Mutations in a minibinder against the Aida C2 domain

The target is the C2 Aida-type domain of human Axin interactor, dorsalization-associated protein.

Target sequence: LPRLPSEPGMTLLTIRIEKIGLKDAGQCIDPYITVSVKDLNGIDLTPVQDTPVASRKEDTYVHFNVDIELQKHVEKLTKGAAIFFEFKHYKPKKRFTSTKCFAFMEMDEIKPGPIVIELYKKPTDFKRKKLQLLTKKPLYLHLHQTLH

Starting binder sequence: MSLEEALARIVAINREAPSRIYQFKPDSEDNYKLRQIFRALSPANKLKVIRILRYWYEGDEDDDDEGTGATPEEEAEFRRLFRRFMARLEREAQ

The two are predicted to dock like this:
Amino acid sequence: LPRLPSEPGMTLLTIRIEKIGLKDAGQCIDPYITVSVKDLNGIDLTPVQDTPVASRKEDTYVHFNVDIELQKHVEKLTKGAAIFFEFKHYKPKKRFTSTKCFAFMEMDEIKPGPIVIELYKKPTDFKRKKLQLLTKKPLYLHLHQTLH
Amino acid sequence: MSLEEALARIVAINREAPSRIYQFKPDSEDNYKLRQIFRALSPANKLKVIRILRYWYEGDEDDDDEGTGATPEEEAEFRRLFRRFMARLEREAQ
Repeated sequence: LPRLPSEPGMTLLTIRIEKIGLKDAGQCIDPYITVSVKDLNGIDLTPVQDTPVASRKEDTYVHFNVDIELQKHVEKLTKGAAIFFEFKHYKPKKRFTSTKCFAFMEMDEIKPGPIVIELYKKPTDFKRKKLQLLTKKPLYLHLHQTLH
Repeated sequence: MSLEEALARIVAINREAPSRIYQFKPDSEDNYKLRQIFRALSPANKLKVIRILRYWYEGDEDDDDEGTGATPEEEAEFRRLFRRFMARLEREAQ
């Protein structure tokens, strides 16, 4: 989605989704990331956005290198909001696309520059109460934040 | 044939098949197409496709989500046909 208009005293966030580390990244079919912004109760604060399907995969990384424009000024997010990233891919055994893992970024992690966020097992827990790391040794979603 | 092209064609057969099991039935057109794709691969890419197919159908995908909508009997038949198909591919890669 396009970037919102600037407002004096307000901040816009652009998140570049660089890559995601996975043990079997090369086996994922038509992988993409669903980005949502949820309040503390798991209610959407902005329209949900999907990345394009990634075309570049390695053994342990899926590369996206796409920008996502947050559809609300940072100052207008409610307390306890978080940005969720759900990694999805086509599963031939089931013949449908669904979530493999997720990550989230809370409001206090919004700052310019690179950030890595650990991956958690599905199902996505928007209230963040029963989180389980995807792997014993963490794997990460690699992001780069720009504030405007 | 490149690995990427082969995998894309294999996925297309999976998506378009009448059922998940049809593509592994010995007499099916989809089984024949899969074997022709496999035969067009380099020896190294044959091994990669074998590993990828086992991952897709027998790997650790969705530890807590085993639901395919199939009965235990249907899952057993699928597994039998898939393993027989994979044994054929492994023999042809020798």

Nothing here has been assayed; all structures and all effects on binding are a model's predictions.

Candidate 1. R15K, in helix 1 of the binder, is predicted to be neutral. Like arginine, lysine forms a salt bridge with target D30, rests against target Y90 and hydrogen-bonds through its backbone to target R95. Either long, positive side chain appears to suit this site. The starting design remains the running best.

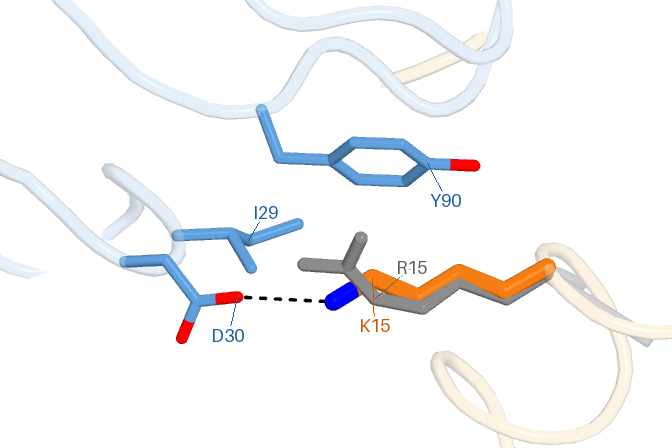
Binder mutation R15K, with the old side chain in gray, the new one in orange and target I29, D30 and Y90 in blue. Throughout, dashed lines are the polar contacts of just the one model drawn; the text goes by what most predictions agree on, which may be fewer bonds.

Candidate 2. N45D, in helix 4, leaves the ranking about the same. Neither residue makes a persistent contact with the target. Elsewhere, binder Y55 switches its hydrogen bond from target K100 to D24 at no evident net cost. The mutation is not kept.

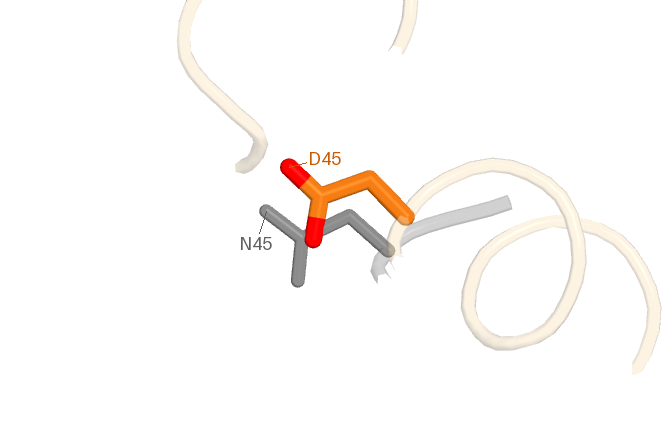
Binder mutation N45D, with no target residue near enough to draw.

Candidate 3. V11F and R15H in helix 1, with D65Y in helix 5, give a large predicted loss and are discarded. The original residues supply nonpolar contact with target I29 and Y90 and salt bridges to target D30 and K122. The mutant cannot be placed reliably on the target, so its contacts are unknown. Lost charge pairing and crowding by phenylalanine are both plausible causes.

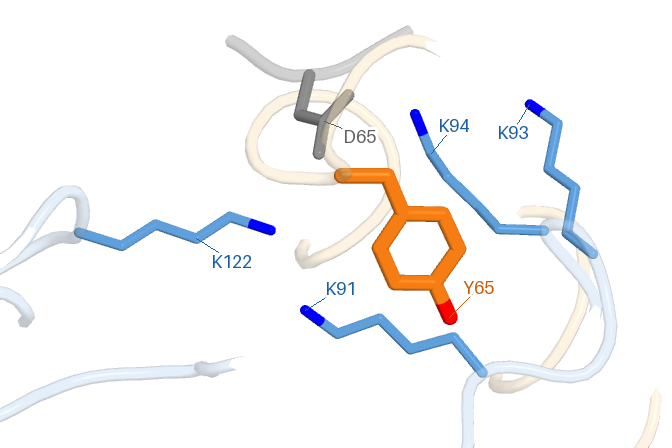
Binder mutation D65Y with target K91, K93, K94 and K122.

Candidate 4. R15S ranks far worse and is dropped. Again, no dependable binding arrangement emerges. Serine is short and uncharged, so it presumably can neither pair with target D30 nor cover target Y90. Given the tolerance for lysine, this suggests that binder position 15 needs reach, positive charge or both.

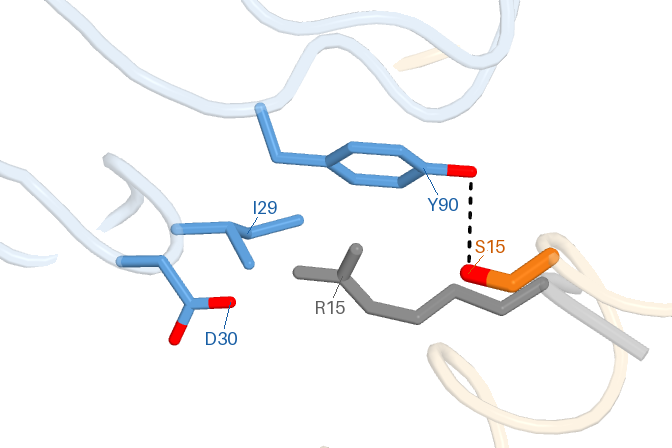
Binder mutation R15S with target I29, D30 and Y90.

Candidate 5. N14I, in helix 1, ranks level with the running best. Isoleucine gives up asparagine's hydrogen bonds to target Y90 and the P92 backbone, along with its packing on P92, and keeps only the backbone bond to target R95. New contacts elsewhere, including a salt bridge from binder D60 to target K93, may compensate. The starting design stays in place.

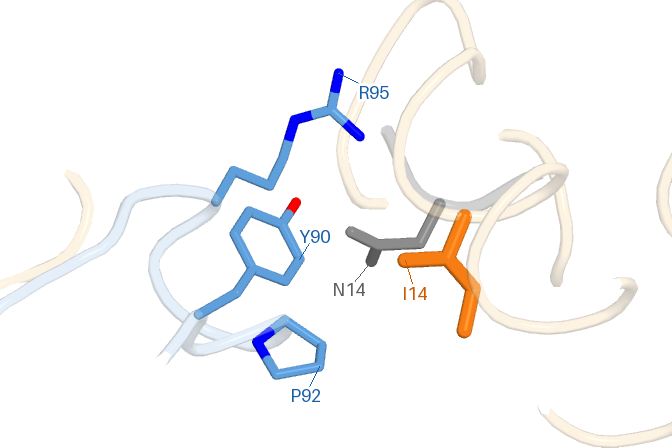
Binder mutation N14I with target Y90, P92 and R95.

Candidate 6. R20T, in helix 2, outperforms the starting design in silico. Both side chains lie against target R95, but threonine does so without bringing a positive charge to a surface rich in lysine and arginine, which may explain the gain. In addition, binder D64 pairs with target K94, binder F78 meets target K93, and the backbone of binder P18 hydrogen-bonds to target R95. This candidate becomes the running best.

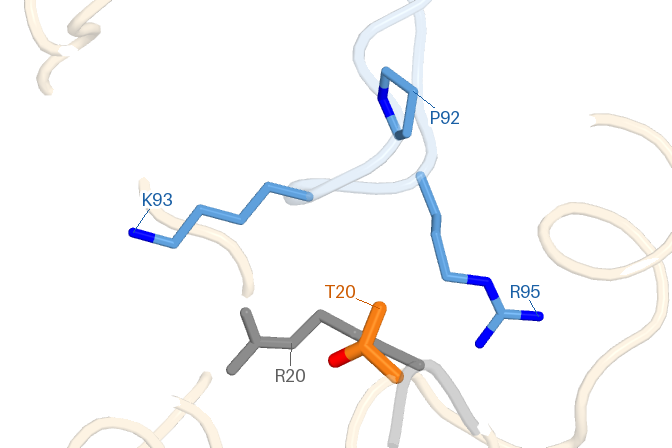
Binder mutation R20T with target P92, K93 and R95.

Candidate 7. D62S, in helix 5, is predicted to be neutral. Aspartate forms salt bridges with target K91 and K122 and a hydrogen bond with target H89, whereas serine simply sits against target K93. A new salt bridge between binder R51 and target D24 may offset the loss, and this particular acid appears dispensable. The running best keeps D62.

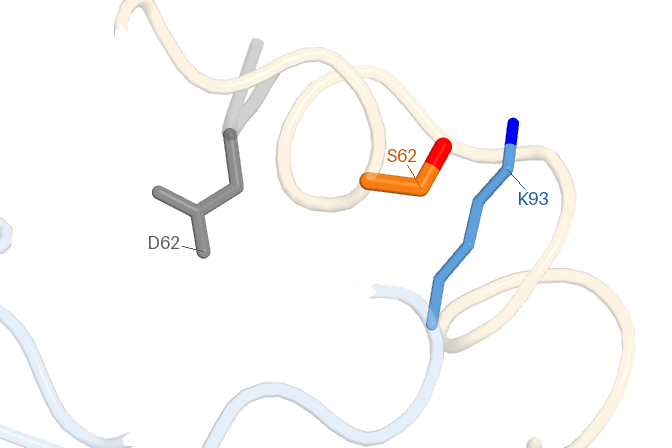
Binder mutation D62S with target K93, the old binder superimposed on the new pose.

Candidate 8. R15K, now in the presence of T20, yields a slight predicted gain. Lysine preserves the salt bridge to target D30 and the contact with target Y90, although the backbone bond to target R95 is absent in this model. The contacts do not explain why a previously neutral mutation now helps. K15 joins T20 in the running best.

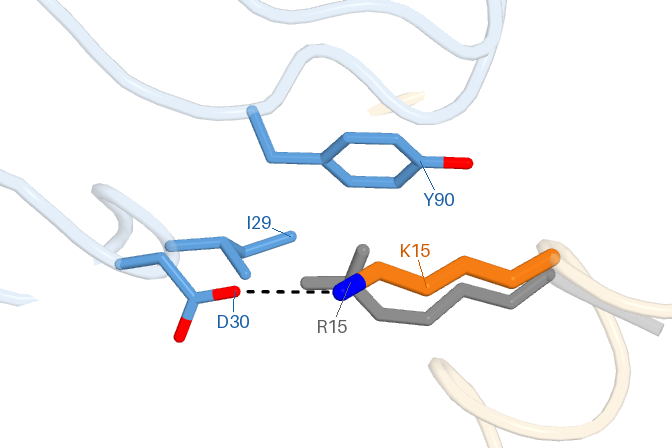
Binder mutation R15K with target I29, D30 and Y90.

Candidate 9. I52H and Y57F in helix 4, with D64Q in helix 5, rank slightly better. Histidine settles against target Q27, which isoleucine only grazes, and its polar ring may be a better neighbor for that amide. Phenylalanine retains tyrosine's contacts with target P92 and K93, suggesting that the hydroxyl is unnecessary. Glutamine loses the salt bridge that binder D64 makes with target K122 in the running best and finds no lasting partner. The gain cannot be assigned to any one mutation here, and all three are carried forward.

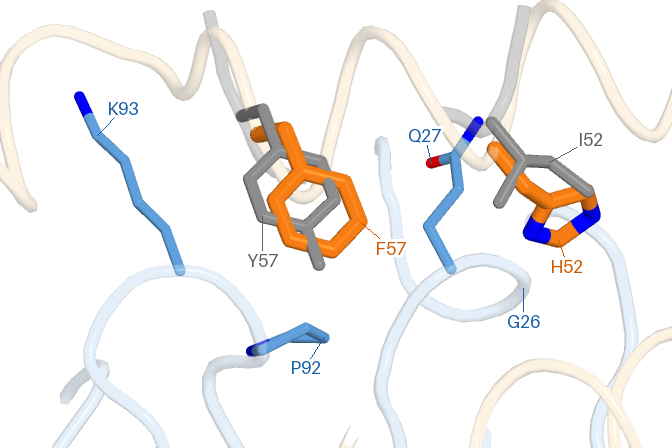
Binder mutations Y57F and I52H with target G26, Q27, P92 and K93.

Candidate 10. K15R, T20R and F57Y, which restore three starting residues, together underperform in silico. Binder positions 15 and 57 keep their contacts. Position 20 still hydrogen-bonds to the backbone of target K93, but its packing shifts from K93 to R95, placing two arginines together. Binder E75 and F78 also lose contact with target K93. Charge repulsion would agree with candidate 6, although the three reversions are not separated here. The running best is unchanged.

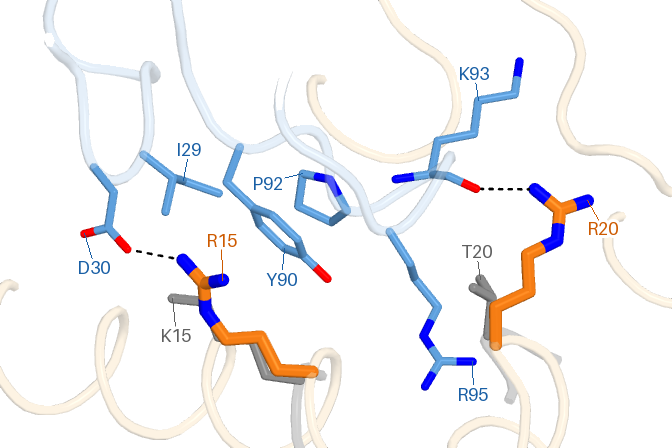
Binder mutations K15R and T20R with target I29, D30, Y90, P92, K93 and R95.

Candidate 11. F57E in helix 4, D63Q in helix 5 and E66Y in the following loop are predicted to be strongly deleterious. Glutamate at 57 scarcely reaches target P92 and K93, which the phenyl ring covers. In the running best, binder D63 and E66 both form salt bridges with target K91 and K122, and E66 also pairs with target K94. Their neutral replacements offer the target's lysines only packing and hydrogen bonds. Loss of the aromatic contact and of charge pairing may both contribute, and none of the mutations is kept.

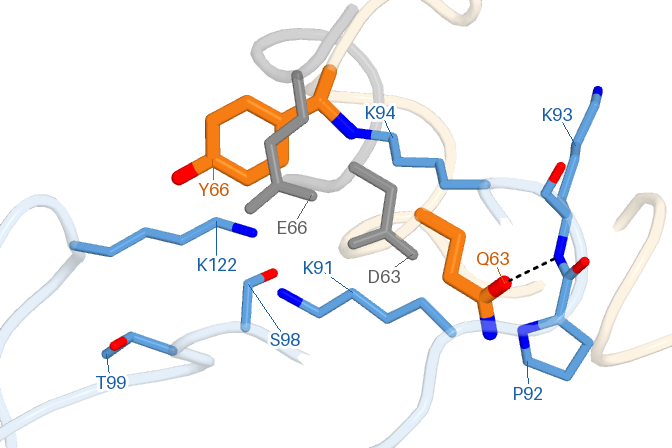
Binder mutations E66Y and D63Q with target residues including K91, K93, K94 and K122.

Candidate 12. Combining V11I, T20E and H52L produces a large predicted loss. Isoleucine keeps valine's contact with target I29 and adds Y90, while leucine still lies against target Q27. Glutamate touches target K93 but lacks threonine's hydrogen bond to its backbone and forms no salt bridge, despite the positive surroundings. Hydrogen bonds from the binder K15 backbone to target R95 and from binder Y55 to target K100 also disappear. These polar losses may matter, but no single cause is isolated. The candidate is discarded.

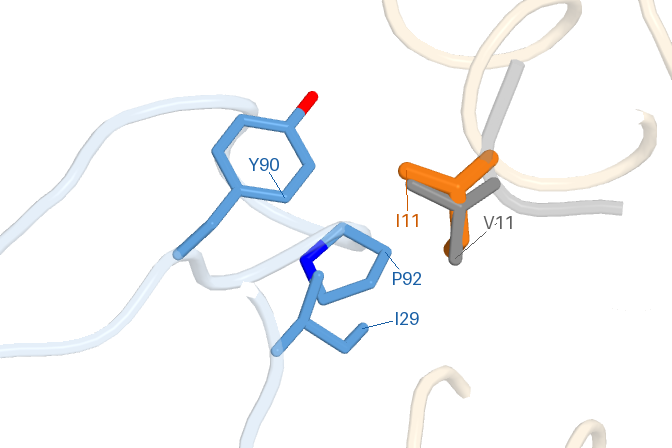
Binder mutation V11I with target I29, Y90 and P92.

Candidate 13. A17W in the loop after helix 1, W56S in helix 4 and D62Y in helix 5 rank far worse and are not adopted. The modelled complex is too uncertain for its contacts to be read. In the running best, binder W56 lies against target I29 and P92 and hydrogen-bonds to the target Q27 backbone, while binder A17 and D62 bond through their backbones to target R95 and K122, respectively. Serine is unlikely to fill the tryptophan's place, but the new bulk at 17 or 62 could also be responsible.

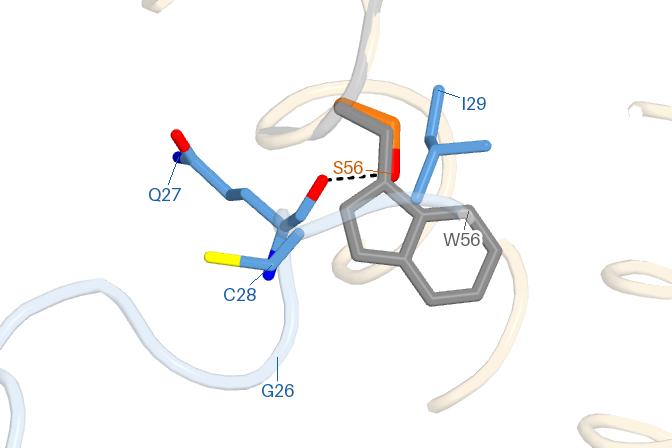
Binder mutation W56S with target G26, Q27, C28 and I29, the old binder superimposed on the new pose.

Candidate 14. H52L alone is predicted to be deleterious. Leucine contacts target Q27 as histidine does, but nearby binder Y55 loses its packing against target D24 and its hydrogen bond to target K100. Binder T20 also loses its bond to the target K93 backbone. Histidine may suit this polar patch better than an aliphatic side chain, which could account for part of the results for candidates 9 and 12. H52 is retained.

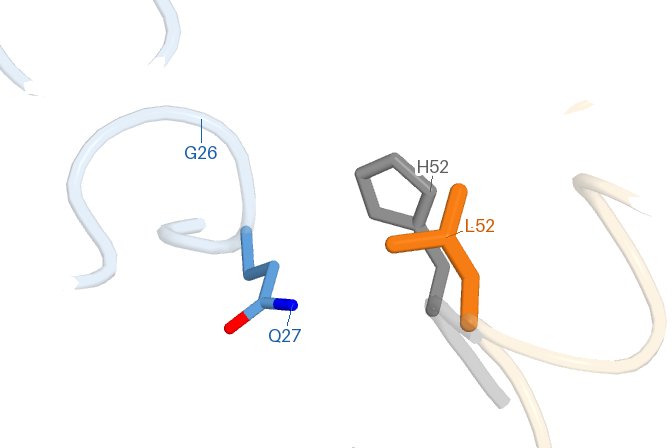
Binder mutation H52L with target G26 and Q27.

The best design overall is candidate 9, which carries R15K, R20T, I52H, Y57F and D64Q. It ranks far better than the starting design, and its interface is predicted with moderate confidence.

Final binder sequence: MSLEEALARIVAINKEAPSTIYQFKPDSEDNYKLRQIFRALSPANKLKVIRHLRYWFEGDEDDQDEGTGATPEEEAEFRRLFRRFMARLEREAQ

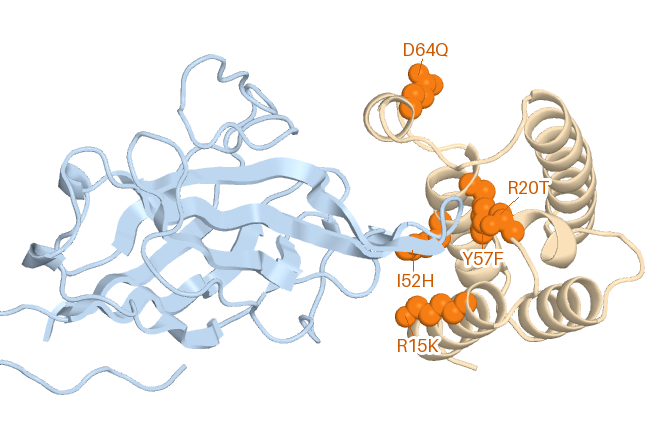
The final complex, with the target in pale blue, the binder in pale orange and side chains that differ from the start as orange spheres.

The predictions favor a binder that covers target I29 and P92 with nonpolar side chains and matches the charges around them. Binder V11, W56 and an aromatic ring at 57 supply that cover, although the evidence for each comes only from combined mutations. Position 15 calls for a long, positive side chain to meet target D30 and Y90, with lysine at most slightly ahead of arginine. Small, neutral threonine is preferred at 20, beside target K93 and R95, and histidine at 52, against target Q27, with binder Y55 reaching target D24 and K100. Acids at binder positions 63 and 66 complement target K91, K94 and K122, whereas positions 14, 45 and 62 tolerate the single mutations tried.

The predictions disfavor a short, uncharged residue at 15, arginine at 20 and leucine at 52. They also disfavor the combinations that remove the ring at 56, or the ring at 57 together with the acids at 63 and 66.